# Varying a nanobody against a bacterial SCP2 domain

The target is a bacterial protein containing an SCP2 domain, a fold commonly associated with lipid binding.

Target sequence: MAIQFATEGWIKALQDELNSSEGYREAAKTWEGDFYFVVSKGGSIAEDVYMYMDLWHGECRDAFEVKDASEKEPAFIMTAPVDVWRKVVTKKLDPIKGMMSRQLKLKGNMMKIMKAPKAAIELVNCTAEIDTAWPE

The binder is a nanobody (VHH) of 120 residues. Both chains are numbered sequentially, without an antibody numbering scheme.

Starting sequence: QVQLQESGGGLVQPGGSLRLSCAASGSIDSDNPIGWYRQTPGNQRELVATIIVAGYTLYADSLKGRFTISRENAENTVYLQMNSLKPEDTAIYYCKYFKEISEDGSEEYWGQGTQVTVSS

Predicted structure:
């Protein structure tokens, strides 16, 4: 059953995929840093959508949609419109390349992300396992 | 304490080739990203190609396989082989090195740039 992208259900599904993935666990085993993944307003997206993920030592310890960006102060905020996120999830855009070419906008220490390419790839692999319904 | 020196730029006709070199000196870590960016007047510097870590290299989509980045680890030198050059490749090409300075921060080092002009 397809899950609507950028919903509470979607980010919880991603949390489950990450926590059951041996590939992600191994690739991200030393990672320390939480994220907002933000879908920027535009098209059918009426308001910015903030998805919080607490990524720590190969696990996702918490994941939820927030309504107020000030609720958390994550180490990283990654922002893009839905069409860019779709390219990432469908593996048409490497997330590190997207960040370096400014298609994904990052607030946070870019060096830490660039030095963890396997973790980024395995995270994307987990997103690709979700049967995603995309906004039109 | 990190110094980057680009060379190999110049004037070339469309369809031609150039090889840029970036010699890095000072205290550098071979596991830190190093690569090439370019800039035209009035625009931000844009990614061309970068080596992130050994075996992981990224290229801008606009290059369409015309450029190749490589690294000579023993010499701390990074090369950009540029083939099938087009007038839109005309830019100042900069070498960039990222140095980690803290858990939450990094420092960027840039060379002075080398001009590439593609014109008949």
């Amino acid at each position: 059953m397809a899950i609507q992208f950028a919903t509470e259900g979607w980010i919880k599904a991603l949390q489950d995929e990450l926590n059951s993935s041996e590939g992600y666990r191994e690739a991200a085993k030393t990672w320390e840093g939480d994220f907002y993944f933000v879908v920027s307003k535009g098209g059918s997206i009426a308001e910015d959508v903030y998805m919080y993920m607490d990524l720590w030592h190969g696990e996702c310890r918490d994941a939820f949609e927030v309504k107020d960006a000030s609720e958390k102060e994550p180490a990283f905020i990654m922002t893009a419109p839905v069409d860019v996120w779709r390219k990432v999830v469908t593996k048409k855009l490497d997330p590190i390349k997207g960040m370096m070419s400014r298609q994904l906008k990052l607030k946070g220490n870019m060096m830490k992300i660039m030095k963890a390419p396997k973790a980024a790839i395995e995270l994307v692999n987990c997103t690709a396992e979700i049967d995603t319904a995309w906004p039109e | 304490q990190v110094q980057l020196q680009e060379s190999g730029g110049g004037l070339v006709q469309p369809g031609g080739s150039l090889r840029l070199s970036c010699a890095a000196s000072g205290s550098i870590d071979s596991d830190n990203p190093i690569g090439w960016y370019r800039q035209t007047p009035g625009n931000q510097r844009e990614l061309v190609a970068t080596i992130i870590v050994a075996g992981y290299t990224l290229y801008a989509d606009s290059l369409k396989g015309r450029f190749t980045i490589s690294r000579e680890n023993a010499e701390n030198t990074v090369y950009l082989q540029m083939n099938s050059l087009k007038p839109e490749d005309t830019a100042i090409y900069y070498c960039k090195y990222f140095k980690e300075i803290s858990e939450d921060g990094s420092e960027e080092y840039w060379g002075q740039g080398t001009q590439v002009t593609v014109s008949s």

The site is a largely helical surface where the target's Ile96, Met100, Met111, Met114, Pro117 and Ile121 lie among charged residues such as Asp94, Lys97 and Lys115. All three of the nanobody's binding loops, CDR1, CDR2 and CDR3, contact it.

Every structure and binding effect described here is a model prediction, not an experimental finding. Each variant is built on and compared with the template, the best design up to that point.

## Ile52Leu + Ser106Glu

The binder bearing Ile52Leu + Ser106Glu is predicted to stick to the target better than the starting design. In CDR2, Ile52 rests against the target's Met100 and Met114, whereas leucine, equally hydrophobic but differently branched, meets Ile96. In CDR3, residue 106 only grazes the target as either serine or glutamate. A better fit at 52 is plausible, but the two effects cannot be separated. Both mutations enter the template.

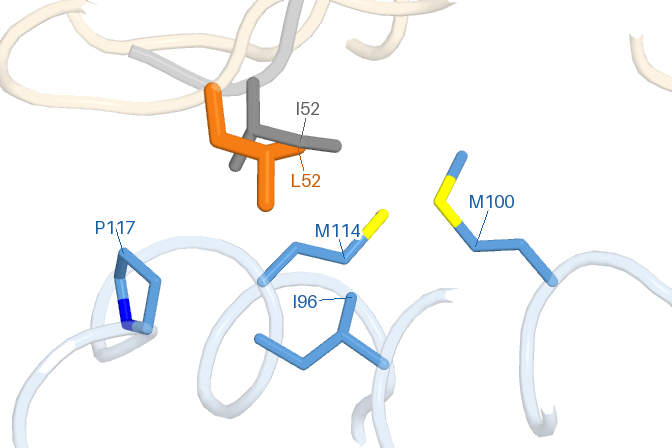
Ile52Leu near the target's Ile96, Met100, Met114 and Pro117, with the old side chain gray, the new one orange and target residues blue. Only one of the repeated predictions is pictured each time, with dashes for its possible hydrogen bonds; a bond that most other predictions lack is treated as absent in the text.

## Ala54Glu

Swap in Ala54Glu and the nanobody ends up a stronger binder in the model. This CDR2 alanine has no steady contact, but glutamate lies against the target's Pro117 and Lys118 and hydrogen-bonds to the Lys118 backbone. Its length and carboxylate probably anchor the loop. Elsewhere, the binder's Asp29 gains a salt bridge to the target's Lys115, while the binder's Phe98 leaves Met111 and Met114. Glu54 is carried forward.

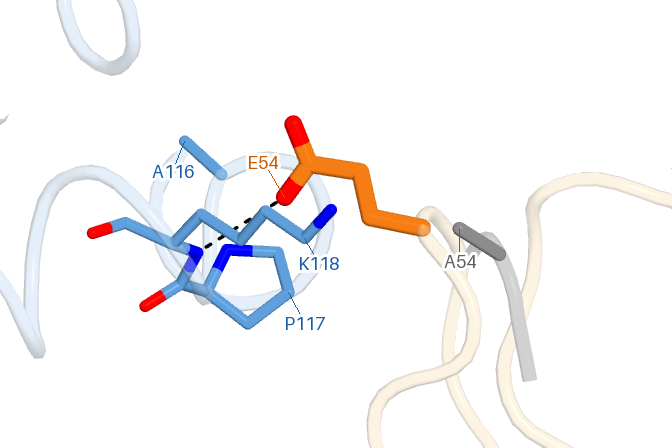
Ala54Glu beside the target's Ala116, Pro117 and Lys118.

## Asp29Val + Asp31Arg

In simulations of the complex, the Asp29Val + Asp31Arg variant binds far less favorably than the template. Both CDR1 aspartates engage the target's Lys115, Asp29 through its salt bridge. Val29 finds no steady partner, and Arg31 merely brushes the target's Met111. The pose shifts, and the binder's Asn32 loses its hydrogen bond to Lys115. Replacing two negative charges with a positive one beside a lysine is the likely cause.

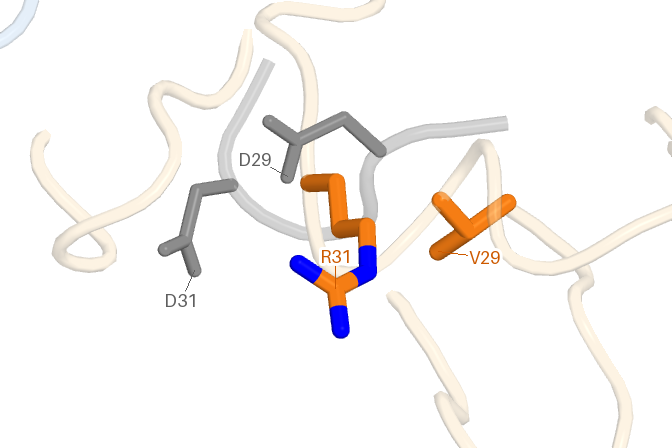
Asp29Val + Asp31Arg, with the old binder overlaid on the new pose and no target residue close enough to draw.

## Glu54Trp + Glu103Trp

For Glu54Trp + Glu103Trp, the predicted effect on binding is strongly unfavorable. Trp54 still touches the target's Lys118 but gives up the backbone hydrogen bond and the Pro117 contact. In CDR3, residue 103 only skims the target before and after. The large rings appear to offer little in return for the lost anchor, though either mutation could contribute.

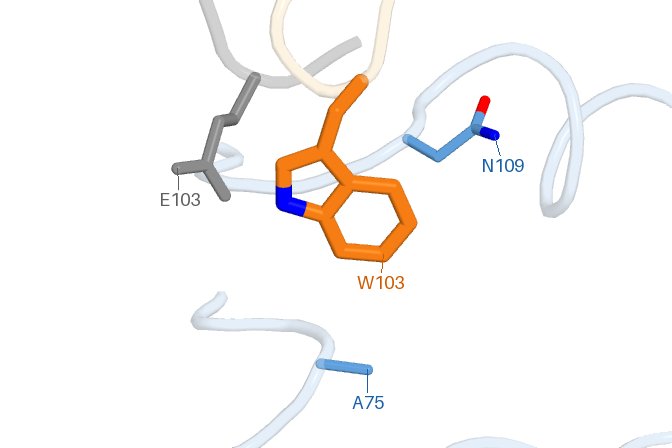
Glu103Trp near the target's Ala75 and Asn109, with the old binder overlaid on the new pose.

## Thr50Ile + Glu54Tyr

Our calculations indicate that Thr50Ile + Glu54Tyr disfavors complex formation. In CDR2, Ile50 settles against the target's Met100, which threonine hardly reaches. Tyr54, however, keeps none of the glutamate's contacts, and the binder's Tyr56 loses its hydrogen bond to the target's Asp94. The added hydrophobic contact apparently cannot offset these losses.

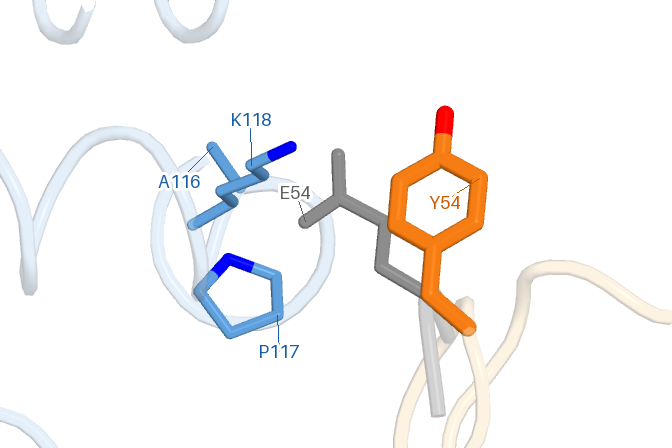
Glu54Tyr beside the target's Ala116, Pro117 and Lys118.

## Val53Ala + Glu103Tyr

The binder bearing Val53Ala + Glu103Tyr is expected to hold the target better than the template does. In CDR2, the smaller Ala53 keeps valine's contact with the target's Lys115 but releases Pro117. In CDR3, Tyr103 replaces glancing contacts with packing against the target's Arg102 and Lys105, plus a backbone hydrogen bond to Arg102. The binder's Glu106 also gains a salt bridge to that arginine.

Aromatic rings lie well along long, basic side chains, so a better-seated CDR3 may explain the gain, although neither mutation is tested alone. Both join the template.

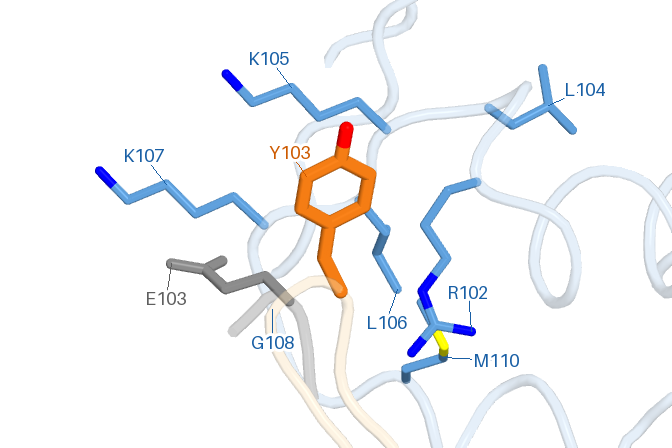
Glu103Tyr beside the target stretch that includes Arg102, Lys105 and Met110.

## Glu54Leu

Swap in Glu54Leu and the computed result is a much weaker binder. Leucine makes no steady contact, so the packing against the target's Pro117 and Lys118 disappears along with the backbone hydrogen bond. This single mutation isolates position 54, and it suggests that hydrophobic bulk cannot stand in for a well-placed hydrogen-bond acceptor.

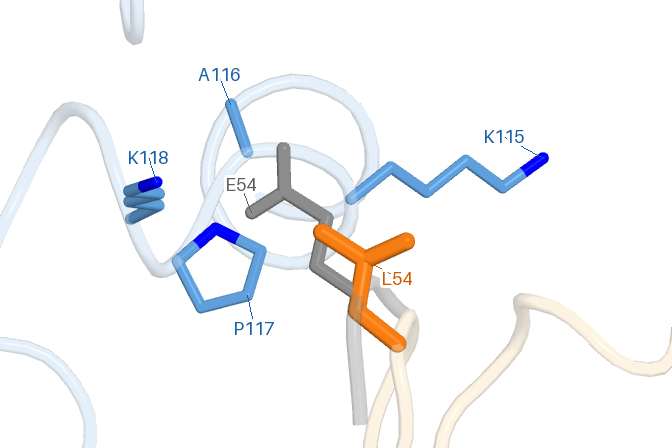
Glu54Leu near the target's Lys115, Pro117 and Lys118.

## Asp31Phe + Phe98Thr

In the modelled complex, the Asp31Phe + Phe98Thr variant binds much less favorably than the template. Phe31 still touches the target's Lys115, but it carries no charge, and the neighboring Asp29 loses its salt bridge. In CDR3, Thr98 meets the target's Met111 instead of Met100, while the binder's Ile101 loses Met110 and Met111. Poorer charge pairing and thinner hydrophobic cover may both contribute.

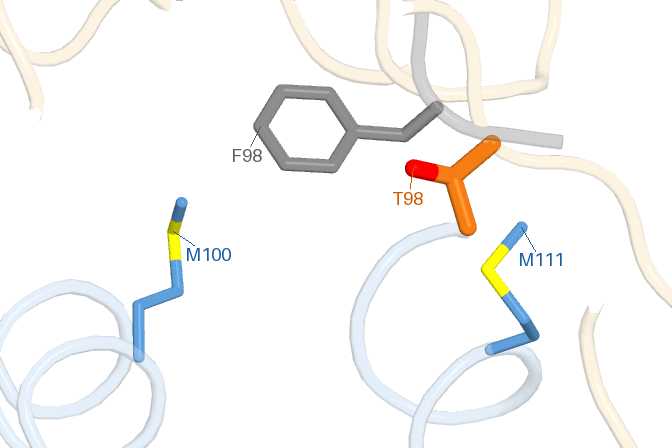
Phe98Thr with the target's Met100 and Met111.

## Ala53Asp + Phe98Leu

Ala53Asp + Phe98Leu is evaluated computationally, and the call on binding is strongly unfavorable. Asp53 touches the target's Lys115, as alanine does, without forming a salt bridge, and the binder's Asp31 loses that lysine. Leu98 trades the target's Met100 for Met111 and Met114. An unpaired charge or the missing ring could be responsible, but the contacts do not settle which.

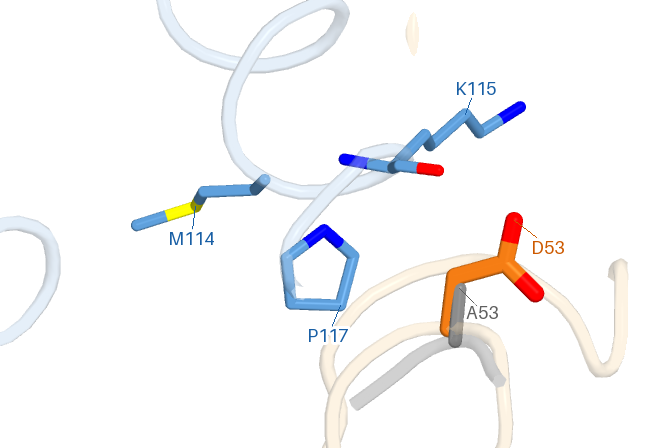
Ala53Asp near the target's Met114, Lys115 and Pro117.

## Tyr59Met

Our calculations indicate that Tyr59Met is roughly neutral toward complex formation. This CDR2 residue hydrogen-bonds to the target's Lys97 through its own backbone, which methionine does too, so the side chain probably matters little. The binder's Lys64 comes close to the like-charged Lys97 without an evident net cost. The template keeps Tyr59.

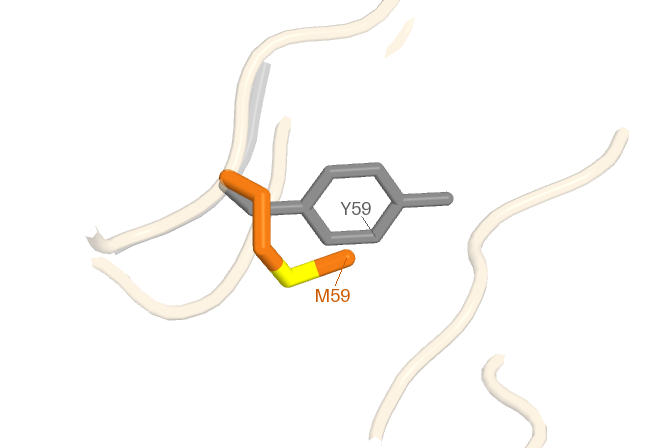
Tyr59Met, with no target residue close enough to draw.

## Tyr56Lys + Tyr103Leu

The binder bearing Tyr56Lys + Tyr103Leu is predicted to stick far worse than the template. In CDR2, Tyr56 hydrogen-bonds to the target's Asp94 while covering Ile96, Pro117 and Ile121. Lysine forms a salt bridge to Asp94 and keeps Pro117 and Ile121, but misses Ile96. Leu103 loses the tyrosine's hold on the target's Arg102 and Lys105. One new ion pair seems a poor exchange for two well-seated rings.

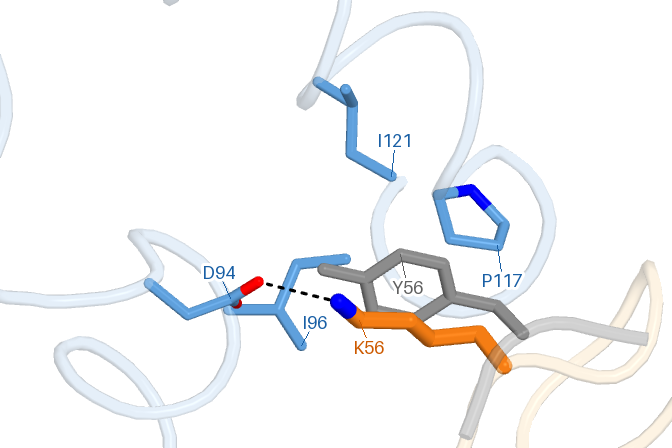
Tyr56Lys with the target's Asp94, Ile96, Pro117 and Ile121.

## Asn32Leu + Tyr103Leu

Swap in Asn32Leu + Tyr103Leu and the model gives a weaker binder. In CDR1, Leu32 touches the target's Met111 and Lys115, but it cannot make asparagine's hydrogen bond to the lysine. Leu103 again has no steady contact. The drop is smaller than with Tyr56Lys + Tyr103Leu, hinting that position 56 tolerates lysine less well than position 32 tolerates leucine.

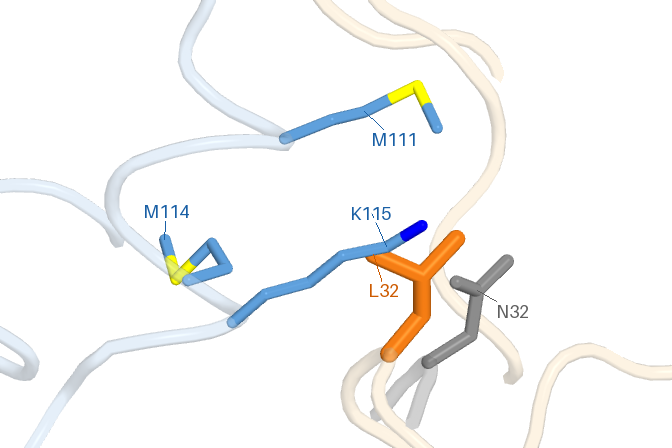
Asn32Leu beside the target's Met111, Met114 and Lys115.

## Glu54Ala + Tyr103Glu

In simulations, the Glu54Ala + Tyr103Glu variant binds far less favorably than the template. Both positions revert to their starting residues. Ala54 loses the target's Pro117 and Lys118, while Glu103 leaves Arg102 and Lys105 and only grazes Asn109. Loosening CDR2 and CDR3 together probably explains the size of the drop.

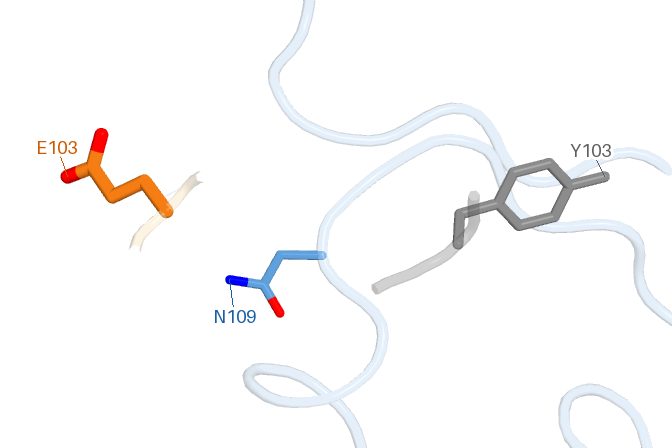
Tyr103Glu near the target's Asn109, with the old binder overlaid on the new pose.

## Leu52Gln + Ser102Leu

For Leu52Gln + Ser102Leu, the computed call on binding is strongly unfavorable. In this template, Leu52 rests against the target's Met114, and Ser102 in CDR3 makes a backbone hydrogen bond to the target's Arg102. The variant cannot be placed reliably, so its contacts are unknown. A polar amide may suit the hydrophobic patch poorly, but that remains a guess.

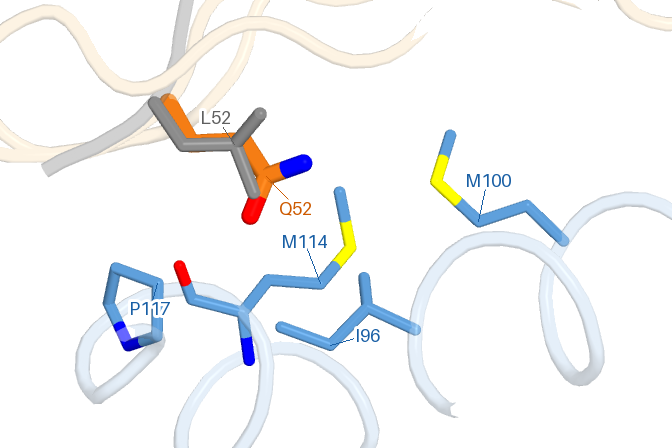
Leu52Gln near the target's Ile96, Met100, Met114 and Pro117.

## Leu52Trp

Our calculations indicate that Leu52Trp strongly disfavors complex formation. Tryptophan reaches more of the target than leucine, touching Ile96, Met114 and Pro117 and hydrogen-bonding to the Met114 backbone. Yet the binder's Ala53, Glu54 and Tyr56 lose their packing against Lys115, Lys118 and Asp94, respectively. The large ring probably makes its contacts by displacing the rest of CDR2.

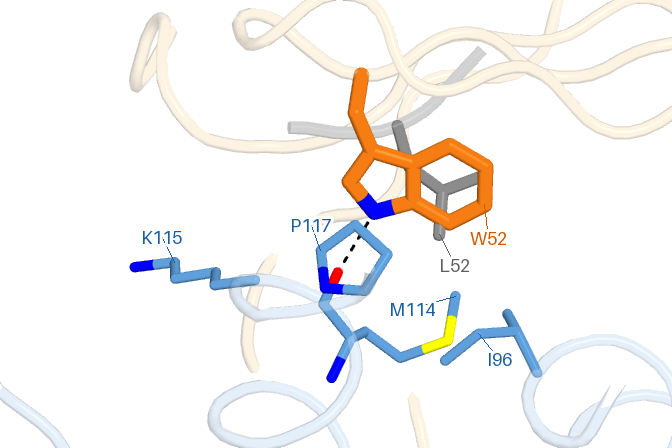
Leu52Trp among the target's Ile96, Met114, Lys115 and Pro117.

## The resulting design

The best design overall carries Ile52Leu + Val53Ala + Ala54Glu + Glu103Tyr + Ser106Glu. It is predicted to bind far better than the starting nanobody, and its interface is modelled with confidence.

Final sequence: QVQLQESGGGLVQPGGSLRLSCAASGSIDSDNPIGWYRQTPGNQRELVATILAEGYTLYADSLKGRFTISRENAENTVYLQMNSLKPEDTAIYYCKYFKEISYDGEEEYWGQGTQVTVSS

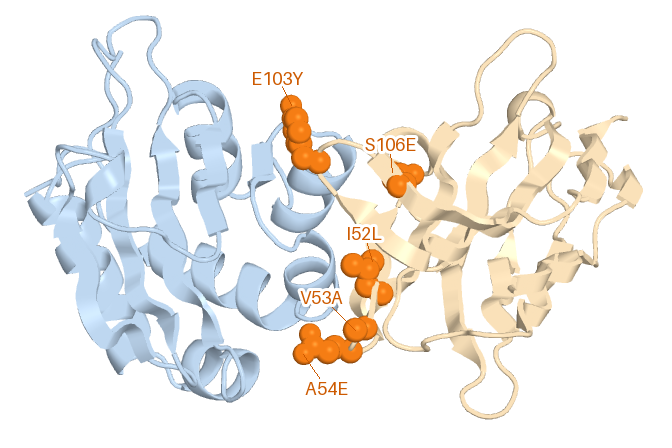
The final complex, with the target pale blue, the binder pale orange and the side chains that differ from the start as orange spheres.

## What this target wants from a binder

In CDR2, the predictions favor glutamate at 54, reaching the backbone of the target's Lys118, and a medium-sized hydrophobic residue at 52, against Met114. These are the best-supported preferences, because single mutations test both positions. Tyr56 spans the target's Asp94 and the adjacent hydrophobic patch, alanine suffices at 53, and position 59 accepts tyrosine or methionine. The binder's Leu58 and framework Asp61, both unvaried, engage the target's Lys97.

Paired mutations support the other preferences less directly. In CDR1, the predictions favor acidic or polar residues at 29, 31 and 32, around the target's Lys115. In CDR3, they favor Phe98 and the unvaried Ile101 against the target's methionines, with Tyr103 and Glu106 holding its Arg102.

The modelled results argue against stripping negative charge from CDR1, placing alanine, leucine or an aromatic ring at 54, and crowding position 52 with a residue that gains contacts at its neighbors' expense.